Side-chain swaps in a minibinder against a bacterial TonB-dependent receptor plug domain-containing protein

Target sequence: MSDLRRLAIAGCLVAVACGPAPRTAEPTPSRRVLLEHEIRGAQVATAYQIVARLRPEWLRRRGRASVRDPTAGAVVVYLDGMRQGGVRALDAIVAETVREMEYLSGQEATTRFGTGHGGGVILVRLR

Starting binder sequence: SYEELLRESLKALREYQRYKYEVEEEAERSGDPDAVEREAREKLREMRRELDRLARELRRARQ

Predicted starting complex, target first:
Amino acid sequence: MSDLRRLAIAGCLVAVACGPAPRTAEPTPSRRVLLEHEIRGAQVATAYQIVARLRPEWLRRRGRASVRDPTAGAVVVYLDGMRQGGVRALDAIVAETVREMEYLSGQEATTRFGTGHGGGVILVRLR
Amino acid sequence: SYEELLRESLKALREYQRYKYEVEEEAERSGDPDAVEREAREKLREMRRELDRLARELRRARQ
């Protein structure tokens, strides 16, 4: 009789990700602190190597450089409250001297340190 | 001993940090910041070599 096909549009397979999948996004809250026992367990020479082994996502740029500021979106390192520079500043920090490390999101870092920290901050606290 | 090496490493790192800060402050005041940084470069390298040596010794002493 009448030849009306019902196209059951199988619902597009939307991966039900409530919110974007954070491939290059901020570290999750559970990964934002490195405690002393974790740091000692890494058995490496520098703070850069600590992060590369245990929290490599902390080292990624989280935004684009701007024409006015080529470091925009880069992660900034602080050592006992003193600004050290970009992530390669971690190379100078003897791993065995480190007590604790923390990552602050760009939003948290901007609240605490002001503009120029939108890429996030790595805090290093010495023993 | 390990404890002495750790104490020496903390001291050396704080001295390196303080010297970097002093160089940066001097460069900001200078009419020739590149010359200030160039003059500090050899001492900064020496301090980095010392930090690298201490890191290696600490790893050995920890064994």
């Amino acid at each position: 009789m009448s030849d009306l096909r019902r196209l059951a549009i199988a619902g597009c397979l939307v991966a039900v990700a409530c919110g974007p999948a954070p491939r290059t996004a901020e570290p999750t809250p559970s990964r934002r602190v490195l405690l002393e026992h974790e740091i000692r367990g890494a058995q490496v020479a520098t703070a850069y190597q600590i992060v590369a082994r245990l929290r490599p996502e902390w080292l990624r740029r989280r935004g684009r450089a701007s024409v006015r500021d080529p470091t925009a979106g880069a992660v900034v390192v602080y050592l006992d409250g003193m600004r050290q520079g970009g992530v390669r500043a971690l190379d100078a920090i003897v791993a065995e001297t480190v007590r604790e490390m923390e990552y602050l999101s760009g939003q948290e870092a901007t609240t605490r340190f002001g503009t120029g920290h939108g890429g996030g901050v790595i805090l290093v606290r010495l023993r | 001993s390990y404890e002495e090496l750790l104490r020496e490493s903390l001291k050396a790192l704080r001295e390196y940090q303080r010297y970097k800060y002093e160089v940066e402050e001097e460069a900001e005041r200078s009419g020739d910041p590149d010359a200030v940084e160039r003059e500090a470069r050899e001492k900064l390298r020496e301090m980095r070599r010392e930090l690298d040596r201490l890191a290696r010794e600490l790893r050995r002493a920890r064994q």

The target was a bacterial TonB-dependent receptor plug domain-containing protein, and the binder was a 63-residue minibinder that laid two helices against it. The site combined the target's nonpolar Val44, Ala45, Leu79, Met82, Ala92, Ile93, Val94 and Leu126 with its polar or charged Arg40, Asp80, Gln84, Asp91, Glu96, Thr97 and Arg127. All structures and outcomes here were computed rather than measured, with binding predicted from a model's score for the interface. Each mutant was made from the running best, initially the starting design, and compared with it.

The first mutant, Q17L in helix 1, was predicted to bind far worse. The binder's Gln17 had hydrogen-bonded to the backbone of target Leu79 and rested against Leu79 and Met82. Leucine touched target Leu79 and Gln84 but could not form that bond, and binder Leu13, Lys20 and Tyr21 all lost contacts, suggesting that it fitted poorly among its neighbours.

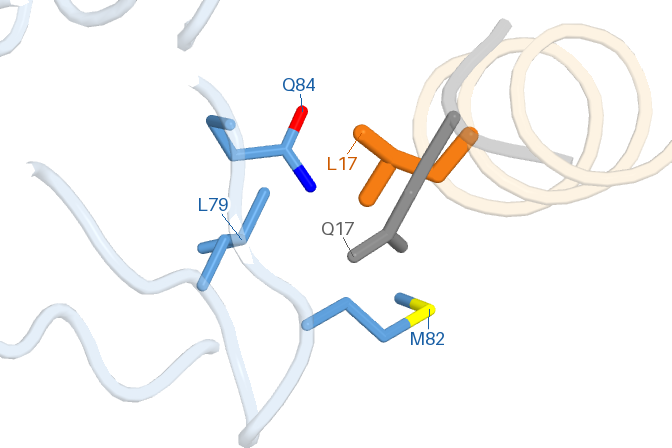
Q17L is shown with target Leu79, Met82 and Gln84, with the old side chain in gray, the new one in orange and the target's residues in blue. Each close-up shows one of several predicted models, with close polar atoms joined by dashes; some don't hold up in repeat predictions, and the text doesn't count them.

R48E, in helix 2, left the score about the same and was not kept. The binder's Arg48 had lain against target Asp91 and Ala92, whereas glutamate made no lasting contact. Since even a charge reversal was tolerated, that packing probably contributed little.

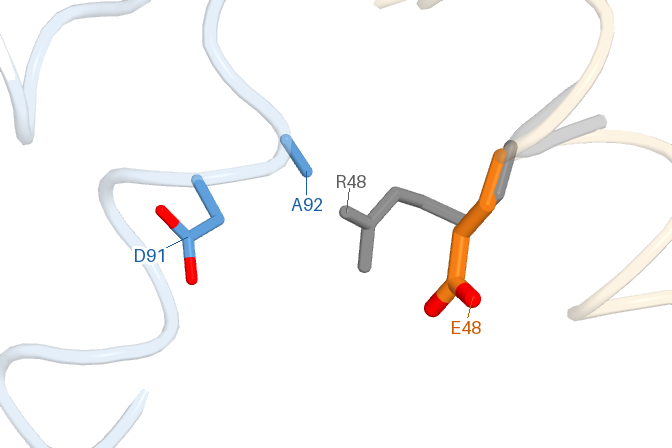
R48E is shown beside target Asp91 and Ala92.

Combining L10N in helix 1 with R48W gave a mutant far inferior by the score. It could not be placed reliably on the target, so its contacts were unknown. The binder's Leu10 had sat against target Thr97 and Leu126. A small polar asparagine may have served poorly there, or tryptophan may have been too bulky at binder position 48; the effects could not be separated.

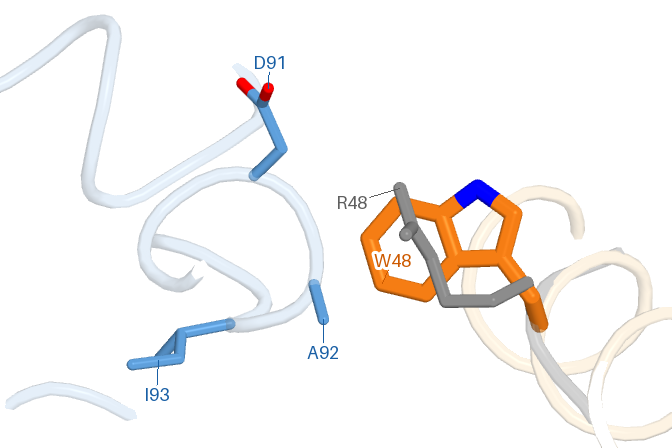
R48W is overlaid on the earlier design's pose, near target Asp91, Ala92 and Ile93.

With Y2N, at the start of helix 1, predicted binding was much worse. The binder's Tyr2 had leaned on target Glu96 and hydrogen-bonded to both Glu96 and Arg127. Asparagine can also form hydrogen bonds, but it held no contact here, presumably because it was too short.

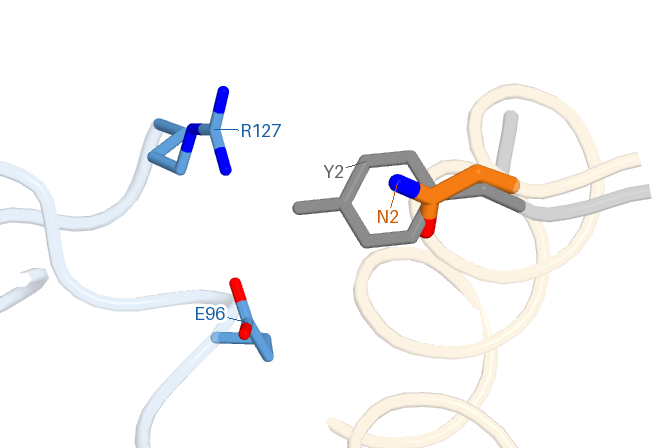
Y2N is shown with target Glu96 and Arg127.

The helix 1 swap Y21W made no real difference to the score, and the starting design remained the running best. The binder's Tyr21 had touched target Met82, while tryptophan found no stable partner. That contact therefore seemed dispensable in this design.

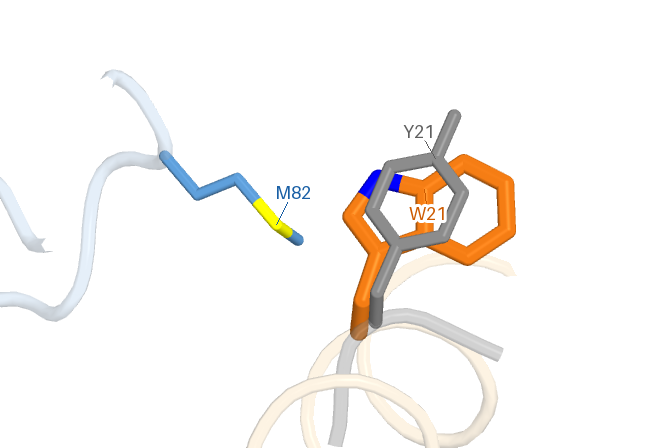
Y21W appears next to target Met82.

Next door, K20I was predicted to bind far worse. The binder's Lys20 had donated a hydrogen bond to the backbone of target Gln84. Isoleucine, shorter and with no side-chain donor, lost touch with the target, which suggested that reach and a polar tip mattered here.

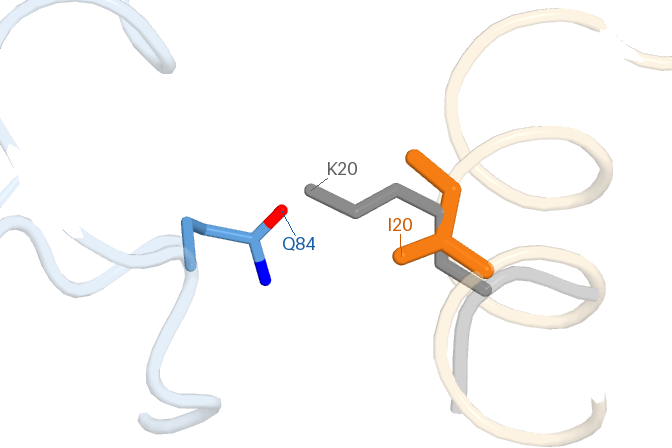
K20I is shown with target Gln84.

Y2D proved far inferior by the score. Like asparagine, aspartate kept none of the tyrosine's contacts with target Glu96 and Arg127. A negative charge might have attracted the arginine, but both short replacements fared alike, pointing to the loss of the long aromatic side chain as the shared problem.

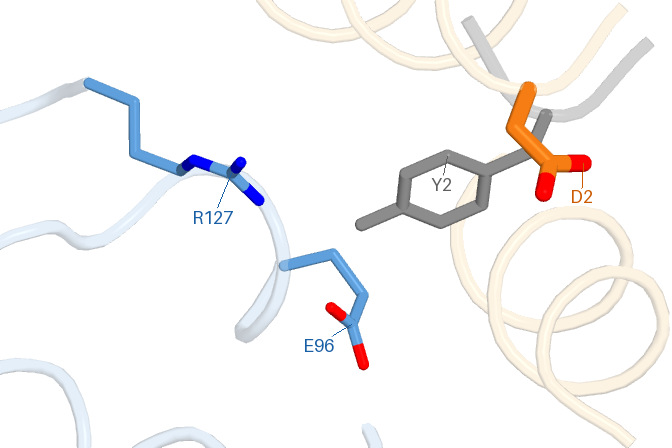
Y2D is drawn beside target Glu96 and Arg127.

R59M, near the end of helix 2, was predicted to bind better and became the running best. The binder's Arg59 had packed against target Ala45. Methionine reached target Val44 as well, and binder Ala55 gained contact with target Ala45. A flexible, uncharged side chain probably suited this small nonpolar patch better than arginine did.

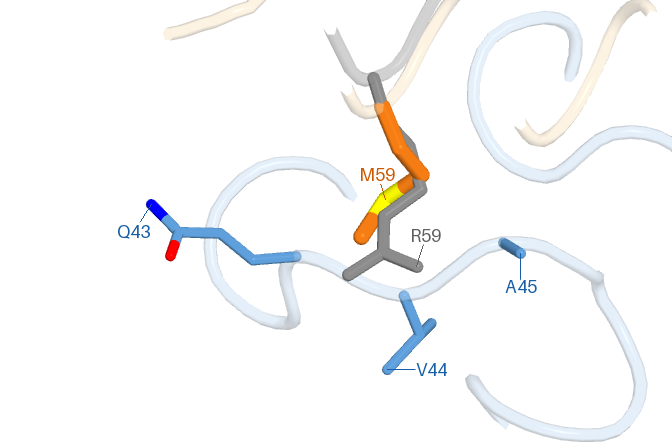
R59M is shown with target Gln43, Val44 and Ala45.

The mutant pairing Q17V with D34A was superior by the score, and both swaps joined R59M in the running best. Valine gave up the hydrogen bond to target Leu79 and settled against target Met82 and Gln84. Binder Lys20 now bonded to the side chain of target Gln84 instead of its backbone, and binder Tyr21 gained a hydrogen bond to the backbone of target Arg83. Binder position 34, in helix 2, made no lasting contact before or after. Compact valine may have accommodated its neighbours where leucine had not, but neither swap was tested alone, and alanine could have helped by stabilizing its helix.

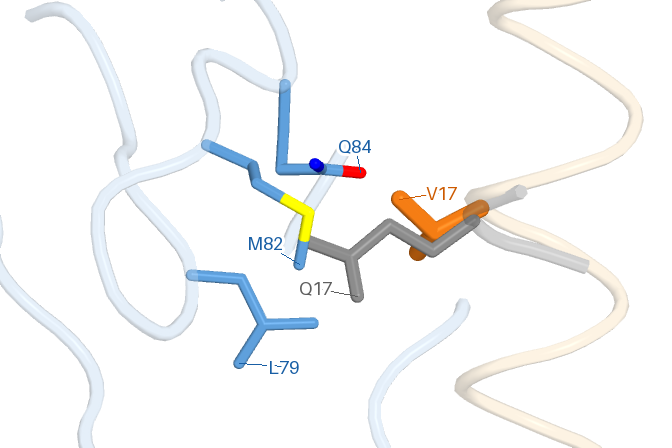
Q17V is shown among target Leu79, Met82 and Gln84.

L10H with R62Q was predicted to bind about as well as the running best and was not carried forward. Histidine stayed against target Thr97 and exchanged target Leu126 for Arg127. At the end of helix 2, binder Arg62 had formed a salt bridge with target Glu96 and a hydrogen bond to the backbone of target Arg40, close to that residue's like charge. Glutamine touched and hydrogen-bonded to target Glu96, so relief from repulsion may have offset the lost attraction.

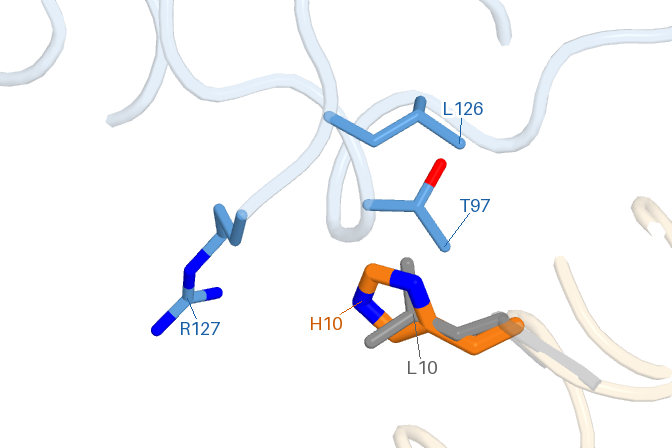
L10H is shown with target Thr97, Leu126 and Arg127.

L51I, in helix 2, was inferior by the score. The binder's Leu51 had rested on target Val94, whereas isoleucine only grazed target Ala92 and Val94, and binder Ala55 lost contact with target Ala45. Leucine and isoleucine are the same size, so the cost probably came from shape.

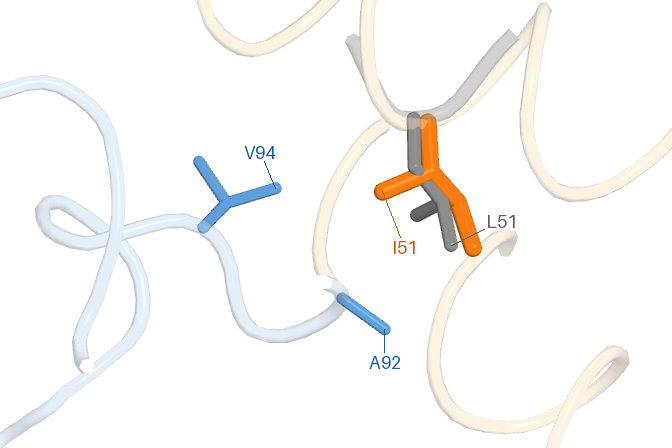
L51I appears beside target Ala92 and Val94.

Together, S9D and L10M made predicted binding far worse. Binder position 9 only brushed target Val94 and Thr97 with either side chain, and methionine traded target Leu126 for Arg127. Binder Tyr2 lost its bond to target Arg127, binder Lys20 its bond to target Gln84, and binder Tyr16 its contact with target Ala92. Histidine had made the same trade as methionine in a tolerated mutant, so the new charge at the interface edge was a plausible, though unproven, cause.

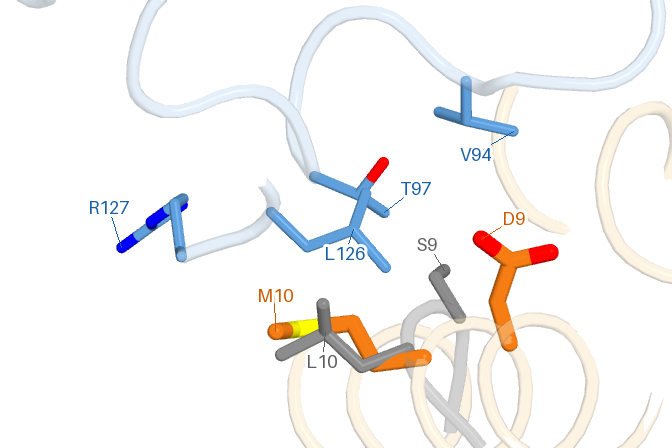
S9D and L10M are shown with target Val94, Thr97, Leu126 and Arg127.

The L51A mutant was far inferior by the score. Alanine did not reach target Val94, and contacts shifted across both helices: binder Leu6, Leu13 and Tyr16 lost packing, while binder Leu10 and Arg14 picked up target Arg127 and binder Met59 picked up target Val94. Removing so much nonpolar bulk may have changed how the binder sat.

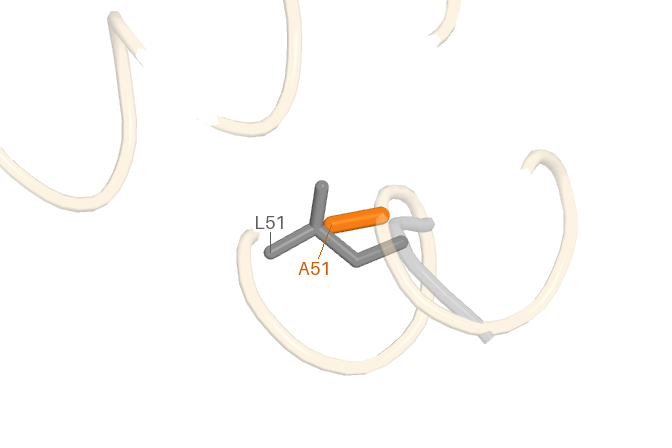
L51A is shown with the old binder overlaid on the new pose and no target residue near enough to draw.

Predicted binding was much worse for L13Y with M59V, and no dependable bound structure emerged. The binder's Leu13 had nestled among target Leu79, Ile93 and Leu126, a nonpolar cluster that a larger, hydroxyl-bearing ring might not fit. Valine might also have lacked methionine's reach toward target Val44. Either swap could have been responsible.

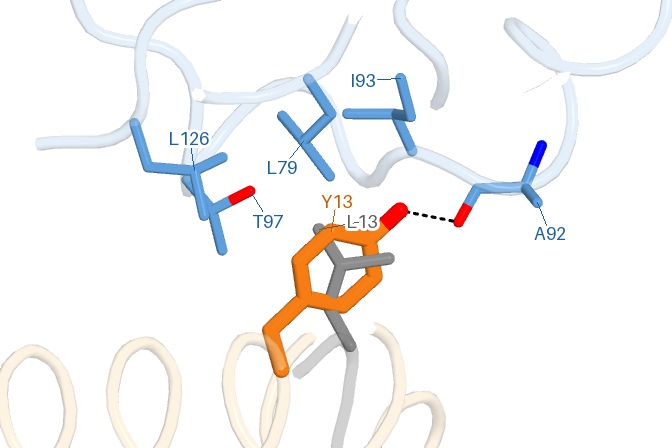
L13Y is shown among target Leu79, Ala92, Ile93, Thr97 and Leu126.

K20D with A55P was also far inferior by the score, and its placement on the target was uncertain. Aspartate could not donate a hydrogen bond to target Gln84 as lysine had. Proline tends to break helices, and it replaced an alanine in helix 2 that lay against target Ala45 and Val94. Both were plausible liabilities.

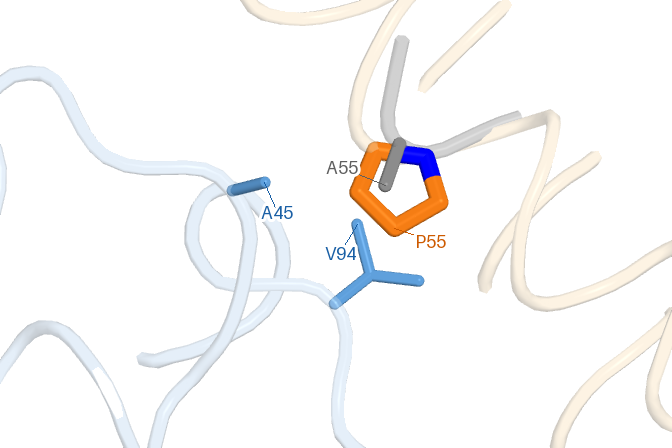
A55P is overlaid on the earlier design's pose, beside target Ala45 and Val94.

R14K, in helix 1, left predicted binding essentially unchanged and was not adopted. The binder's Arg14 had formed a salt bridge with target Asp80 in the starting design, but in the running best it only skimmed target Asp80, Leu126 and Arg127. Lysine kept the charge and brushed target Leu126, so little seemed to be at stake.

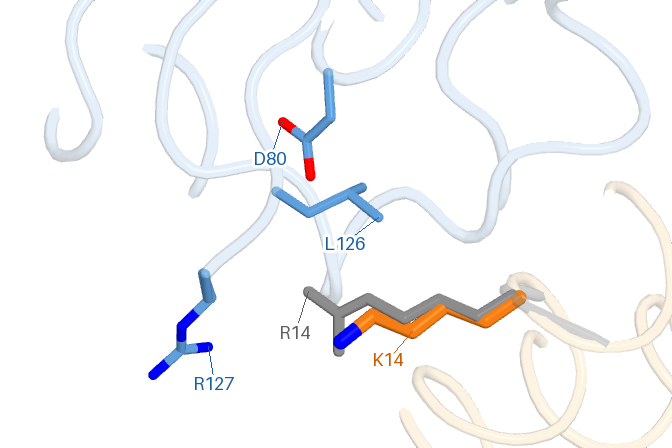
R14K is shown with target Asp80, Leu126 and Arg127.

The mutant carrying R14F and Y16G was predicted to bind far worse, with no trustworthy pose to inspect. Glycine removed the ring that had rested on target Ala92 and may have loosened helix 1. Phenylalanine's share of the loss could not be determined.

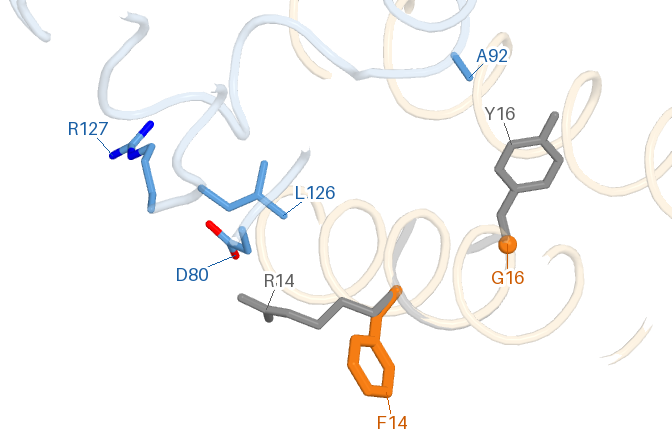
R14F and Y16G are overlaid on the earlier design's pose, with target Asp80, Ala92, Leu126 and Arg127.

By the score, A55R with M59Q was far inferior. Arginine still touched target Ala45 and Val94, but glutamine lost target Val44 and hardly reached Ala45. Binder Leu51 came away from target Val94, and binder Tyr2 and Tyr21 lost hydrogen bonds, although binder Arg14 and Val17 gained contacts. Bulk at position 55 and polarity at position 59 may both have suited this nonpolar patch poorly.

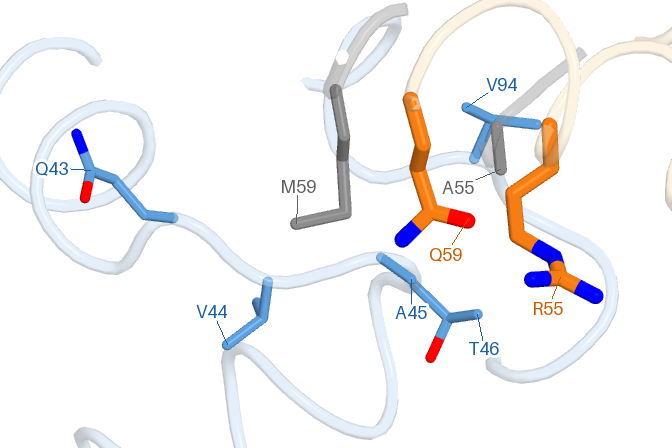
A55R and M59Q are shown with target Gln43, Val44, Ala45, Thr46 and Val94.

L51V with R62N scored about level with the running best and was not kept. Valine left target Val94 and only grazed Ala92, while asparagine hydrogen-bonded to target Glu96. Helix 1 gained contacts with target Leu126 and Arg127 but lost others, including the bond from binder Lys20 to target Gln84. The contacts did not explain why valine was tolerated when isoleucine and alanine were not, though R62N may have compensated.

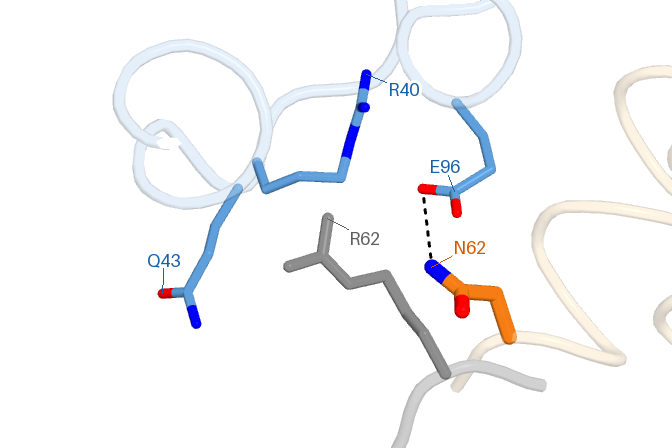
R62N is shown with target Arg40, Gln43 and Glu96.

The best design overall carried Q17V, D34A and R59M. It was predicted to bind far better than the starting design, and its interface was modelled with confidence.

Final binder sequence: SYEELLRESLKALREYVRYKYEVEEEAERSGDPAAVEREAREKLREMRRELDRLARELMRARQ

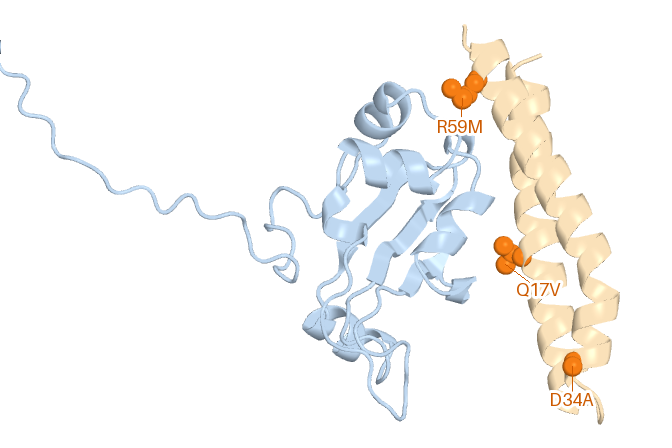
The whole final complex is shown with the target in pale blue, the binder in pale orange and the side chains changed by Q17V, D34A and R59M as orange spheres.

Taken together, the predictions favored a binder with closely fitted nonpolar packing flanked by long polar side chains. On helix 1, that meant tyrosine at position 2 to reach target Glu96 and Arg127, and lysine at position 20 near target Gln84. Leucine at position 13 appeared to suit target Leu79, Ile93 and Leu126, and tyrosine at position 16 to suit target Ala92, though both were changed only in pairs. At binder position 17, valine was favored when it came with D34A, while leucine alone was not.

On helix 2, the predictions favored methionine at position 59 against target Val44 and Ala45, leucine at position 51 against target Val94, and probably a small residue at position 55. Binder positions 10, 14, 21, 48 and 62 tolerated certain swaps without gain. The changes to avoid were short polar residues at position 2, isoleucine at 20, and alanine or isoleucine at 51. On the weaker evidence of paired swaps, the predictions also argued against proline or glycine within the contacting helices, and against added bulk or charge facing the target's nonpolar patches.